How does a binder grip a surface where greasy side chains lie among charges and backbone groups that need hydrogen-bond partners? That was the problem posed by the strands and loops of this site on ThiS, a thiamine biosynthesis protein from Bacillota.

The target was this: MKVNGKNMALEKEQTLFDFLTSLQFDYRTIAIEHNGVIIPETEYKKIRLSDQDILEIVHFVGGG

The starting binder was a nanobody: EVQLVESGGGVVQPGGSLRLSCAASGFTIYLNSVYWYRQAAGIERELIAAIFRSGTLRYVDSVKGRFTISRDNSENTMYLQMNSLRAEDTGLYYCARAEIEKDGGRKSLELIWGQGTLVTVSS

Folding the sequences together gives this model.
């Protein structure tokens, strides 16, 4: 799996939600692109990750 | 060894325009997501615009319609075109990228940014 340009092995079967919550940050302050598709927060628990996946994580910290 | 260098800041009157540049090294801008942040005095840095790896654009409401993010693969550079500038747009502007850091089996999302470029909008 590639995350923000770095190779990263999946250590276990997990959803996108499980992966994001393991990163020690507030997942509601981010946007996710999964294999070229923007994923809304409501879909995080429905997407199962694979070693072929490409994730781009963008951190939105909004005052407005 | 990711580096980002912002430039193009300056002093401009309300209603004016500036184009900021973010030169990247250590990664390919075209294949990665990159962002613009700004920081007014006494306030935390806030994300204002992002371009995803796919080319999809996101903007916060306060700059939507006035700012345009873009990138140039031949120069490995991201741009922020700022139009209709207002006094409240004054601040330090940073380009940034999120990196995954590993520490003792823990993973965290860390932001890498440059030194910033100052934009002053004054009458």

Every structure and binding outcome here was predicted, with no affinity measurement to back it. At each step, a script changed the best design so far, which we'll call the template. Changed residues always belonged to the binder, and the residues they touched to the target.

## Step 1: L109F

We began in CDR3 with L109F, where leucine lay against the target's Phe25, Ile57 and His59. The variant underperformed in silico and was dropped. It could not be placed reliably on the target, leaving no contacts to explain why.

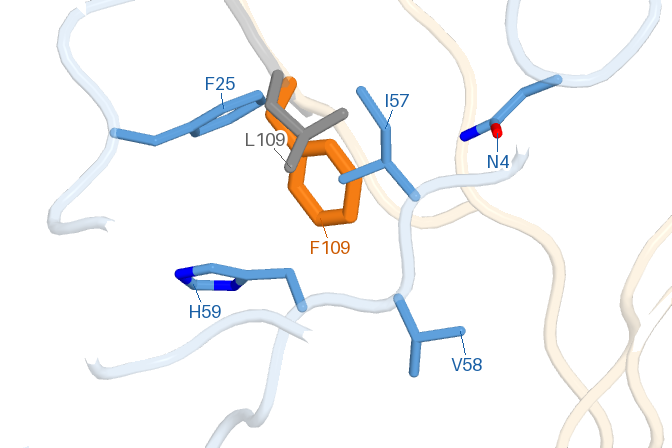
L109F beside Phe25, Ile57 and His59, with the old side chain gray, the new one orange and target residues blue. These views use one predicted model apiece and draw its polar contacts as dashes; the discussion ignores those that don't recur across predictions.

## Step 2: A98N and I100V

Next came A98N and I100V, also in CDR3. Ala98 hydrogen-bonded through its backbone to target Asn4, while Ile100 touched Val3 and Met8 and made a backbone hydrogen bond with Lys6.

Predicted binding hardly moved, so the template stayed. Asn98 reached the backbone of His59 and Val100 added Asn4, but binder Arg58 left Phe60 and binder Arg97 lost its salt bridge to Glu56. Gains and losses may have cancelled.

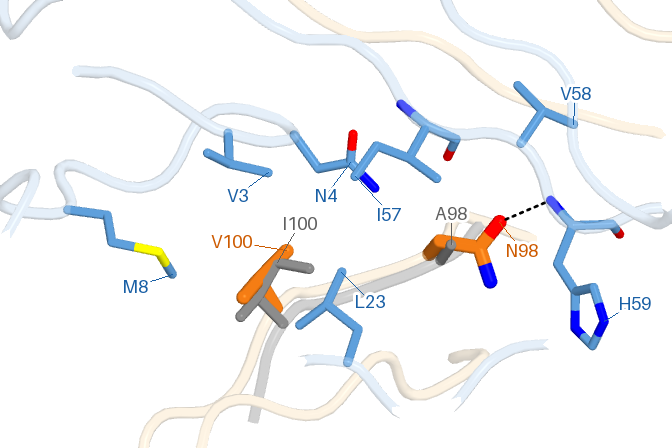
A98N and I100V near target Val3, Asn4, Met8 and His59.

## Step 3: R58Y and K107F

R58Y replaced a CDR2 arginine resting on target Phe60. K107F replaced a CDR3 lysine that touched Met8 and Leu23 and formed a salt bridge with Glu11.

The modelled interface improved greatly, and both changes entered the template. Tyr58 covered Ile38 as well as Phe60, and Phe107 kept Met8 and Leu23 without the salt bridge. The binder shifted, bringing its framework residues Tyr37, Glu44 and Arg45 to the target's Val61–Gly62 stretch, while its Ser33 and Tyr35 gave up backbone hydrogen bonds. Aromatic rings probably suited these hydrophobic patches, though this step could not separate their contributions.

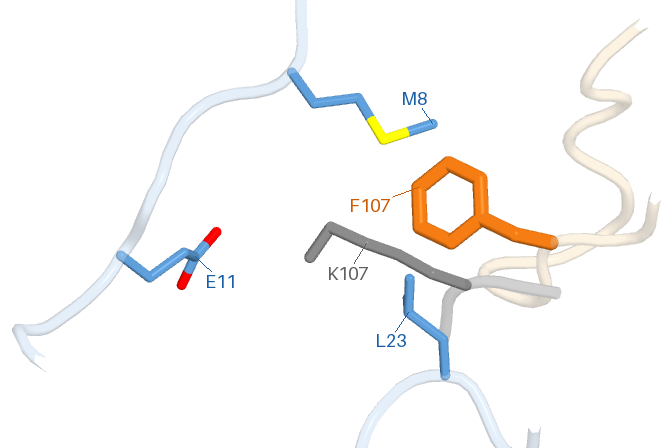
K107F beside target Met8, Glu11 and Leu23.

## Step 4: Y35H and F107Y

Y35H changed a CDR1 tyrosine lying on target Val58, and F107Y added a hydroxyl to the ring on Met8 and Leu23. This was a poorer predicted binder, and it was set aside. Both new residues kept those partners, but among other rearrangements, binder Arg53 lost its salt bridge to Glu56. Greater polarity against hydrophobic neighbors may have hurt at either position.

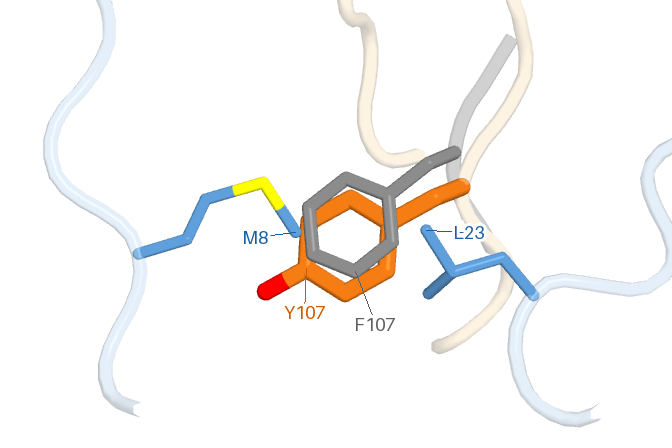
F107Y with target Met8 and Leu23.

## Step 5: S33T and Y35F

In CDR1, S33T added a methyl to a serine hydrogen-bonded to target Glu56, and Y35F removed the hydroxyl from the tyrosine on Val58. The pair was computed to be strongly unfavorable and was discarded. Yet Thr33 still bonded to Glu56 and Phe35 still met Val58, so the contacts did not explain the loss.

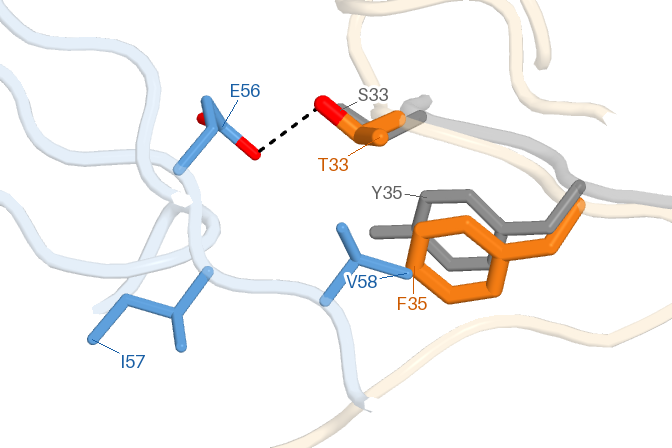
S33T and Y35F facing target Glu56, Ile57 and Val58.

## Step 6: R53K and S54T

We moved to CDR2 for R53K and S54T. Arg53 formed a salt bridge with target Glu56 and hydrogen-bonded to the backbone of Asn4, while Ser54 bonded to Glu33.

The result was expected to be a weaker binder, so the template held. Lys53 kept the salt bridge but not the backbone bond. Thr54 kept its bond and pressed against Glu33 and Gly36, and binder Phe52 came off Val58. Perhaps lysine could not span both partners as arginine's broad head did, or perhaps the added methyl disturbed the loop.

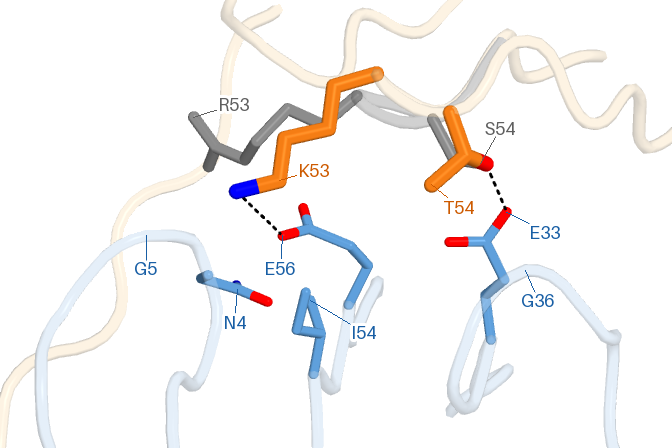
R53K and S54T among target Asn4, Glu33, Gly36 and Glu56.

## Step 7: L109I

L109I moved the branch point of the leucine that now touched target Phe25, Ile57, Val58 and His59. The change was computed to be about neutral and was not kept. Ile109 retained all those partners except Val58, which binder Leu47 also left. A similarly sized hydrocarbon apparently did much the same job.

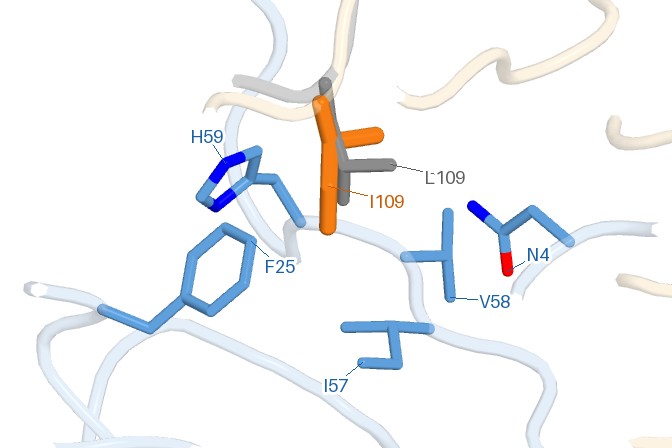
L109I against target Phe25, Ile57, Val58 and His59.

## Step 8: R106N

R106N removed a CDR3 charge that only grazed target Gln24. The variant ran level in silico, leaving the template in place. Asn106 found no lasting partner, and binder Ile100 lost its backbone bond with Lys6. The arginine had probably contributed little.

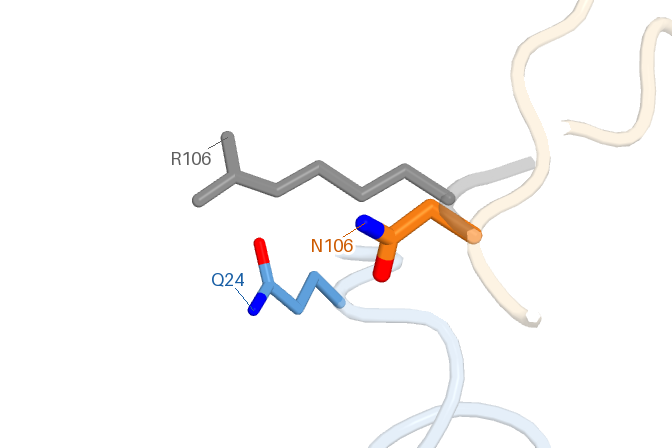
R106N near target Gln24.

## Step 9: T56V and F107R

T56V altered a CDR2 threonine that touched target Ile38 and hydrogen-bonded to Glu33 and the backbone of Gly36. F107R replaced the ring on Met8 and Leu23.

The modelled interface was about as good as before, and neither change was adopted. Val56 lay against Gly36 and Ile38 without hydrogen bonds, while Arg107 still reached Met8 and Leu23, plausibly with its hydrocarbon stem. New salt bridges from binder Glu99 and Glu101 to Lys6 may have offset packing lost on target Val58 and Phe60.

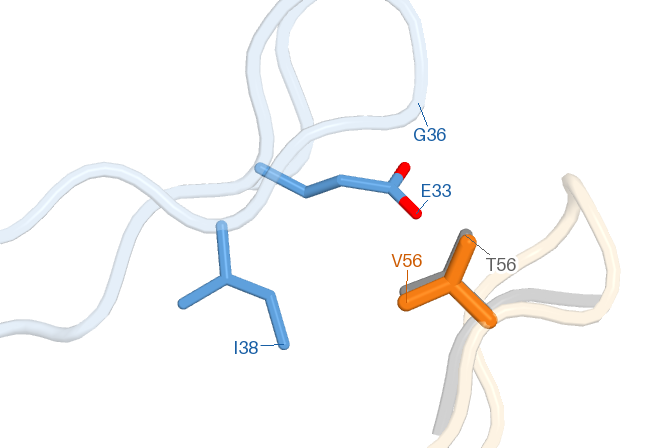
T56V beside target Glu33, Gly36 and Ile38.

## Step 10: F52H and I100Q

F52H changed the CDR2 ring spanning target Glu33, Ile38, Glu56 and Val58. I100Q changed the isoleucine against Val3, Asn4 and Met8. This was a far poorer predicted binder, with no dependable binding geometry, and it was rejected. Both changes put polar groups near hydrophobic surface, so either could have been responsible.

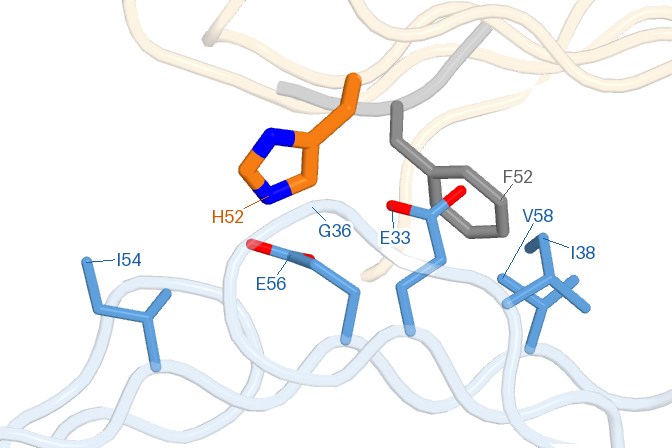
F52H among target Glu33, Ile38, Glu56 and Val58.

## Step 11: T56N and I100Y

T56N revisited the threonine on target Glu33, Gly36 and Ile38, and I100Y the isoleucine on Val3, Asn4 and Met8. Expected binding was essentially unchanged, as was the template. Asn56 preserved the hydrogen bonds but left Ile38, Tyr100 leaned on Lys6 instead, and binder Leu109 slipped off Val58 and His59. Both changed positions seemed to have some latitude.

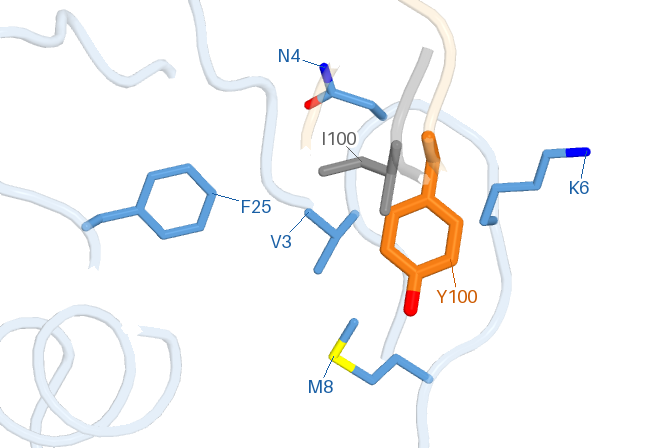
I100Y near target Val3, Asn4, Lys6 and Met8.

## Step 12: F52R

F52R, on its own, put a positive charge where phenylalanine met target Glu33, Ile38, Glu56 and Val58. The modelled interface deteriorated sharply, and Phe52 stayed. No trustworthy placement emerged. Despite the nearby glutamates, this position probably needed to cover Ile38 and Val58 with nonpolar surface, which would also fit the histidine result.

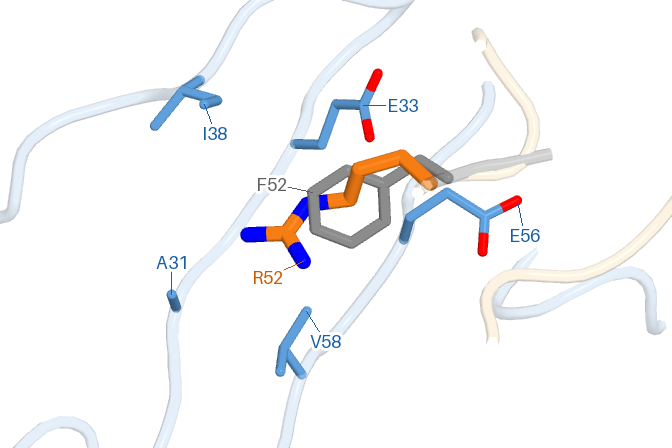
F52R facing target Glu33, Ile38, Glu56 and Val58.

## Step 13: Y58F and R106T

Y58F took the hydroxyl off the ring on target Ile38 and Phe60, and R106T shortened the residue brushing Gln24. The variant roughly matched the template in silico and did not replace it. Both positions kept their partners, suggesting that the ring mattered more than the hydroxyl at binder position 58.

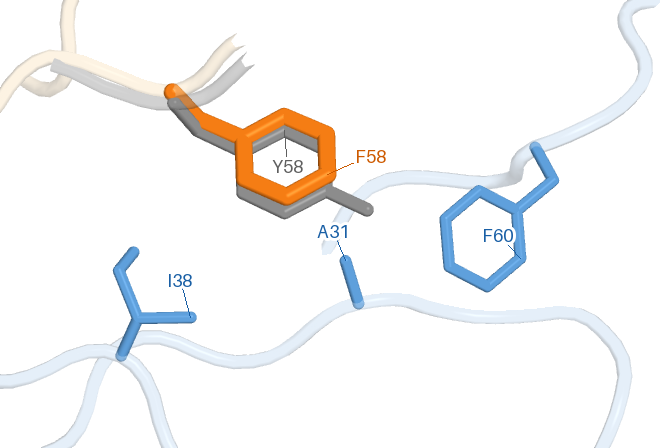
Y58F with target Ala31, Ile38 and Phe60.

## Step 14: L109Y

L109Y put a phenol in place of the leucine on target Phe25, Ile57, Val58 and His59. This design was expected to be a much stronger binder and became the template.

Tyr109 lay against Phe25, Ile57 and His59 and hydrogen-bonded to the backbone of Ile57. Elsewhere in CDR3, Glu101 and Lys102 gained salt bridges to target Lys6 and Glu11, respectively, and Lys102 took over target Met8 from Ile100. The hydroxyl probably anchored the ring, which phenylalanine could not do in step 1, although that test used an earlier template.

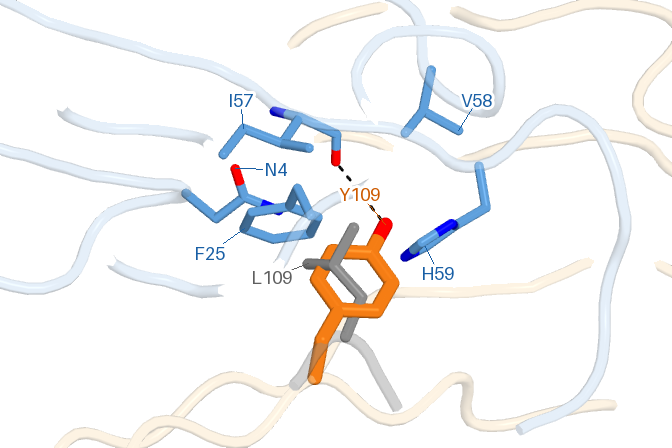
L109Y beside target Phe25, Ile57, Val58 and His59.

## Step 15: T56V

T56V returned alone, removing the hydroxyl bonded to target Glu33 and Gly36. It made little computed difference, so threonine remained. Val56 nestled against Glu33, Gly36 and Ile38, and that packing may have compensated for the missing hydrogen bonds.

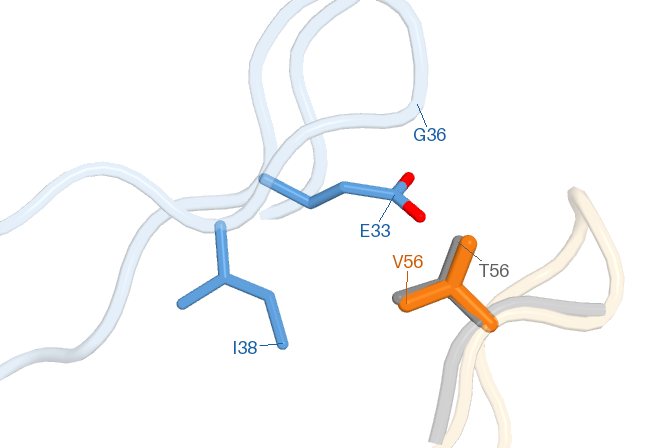
T56V against target Glu33, Gly36 and Ile38.

## Step 16: Y30S

Y30S trimmed a CDR1 tyrosine that had no consistent target partner. It gave a comparable predicted binder and was not carried forward. Ser30 had no stable partner either, which likely explained the tolerance, although binder Lys102 lost its salt bridge to Glu11.

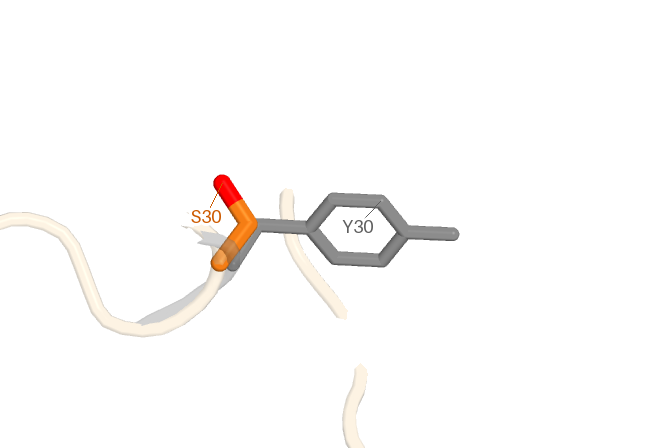
Y30S, with no target residue close enough to be drawn.

## What the predictions favored

The best design carried R58Y, K107F and L109Y. It far outperformed the start in silico, with a confidently modelled interface.

Its sequence was: EVQLVESGGGVVQPGGSLRLSCAASGFTIYLNSVYWYRQAAGIERELIAAIFRSGTLYYVDSVKGRFTISRDNSENTMYLQMNSLRAEDTGLYYCARAEIEKDGGRFSYELIWGQGTLVTVSS

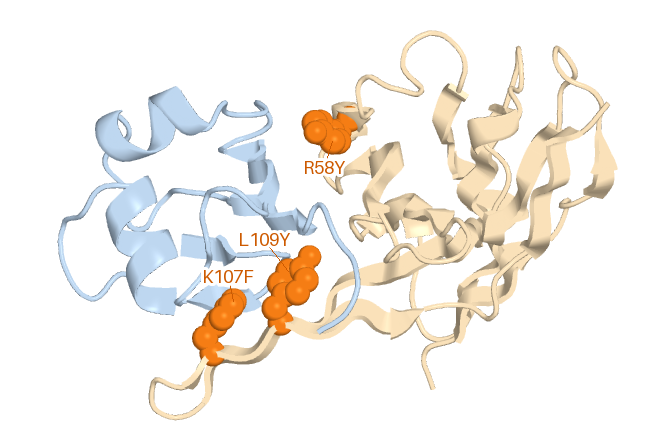
The final complex, with the target pale blue, the binder pale orange, and the R58Y, K107F and L109Y side chains as orange spheres.

So what did this target want? The predictions favored aromatic cover for its hydrophobic patches: binder Phe52 over Ile38 and Val58, tyrosine or phenylalanine at binder position 58 over Ile38 and Phe60, and binder Tyr109 on Phe25 and His59, hydrogen-bonded to the backbone of Ile57. Binder position 107 covered Met8 and Leu23, with phenylalanine or, in a paired change, arginine.

Around those patches, the predictions favored keeping binder Ser33 and Arg53 on Glu56, Ser54 on Glu33, and Tyr35 on Val58, though these were tested only in pairs. Binder positions 30, 56 and 106 were more forgiving.

The predictions argued against a charged or polar replacement for Phe52, and against a ring without a hydroxyl at binder position 109. They also warned against assuming that conservative swaps were harmless beside the target's Glu56 and Val58, even when the contacts looked the same.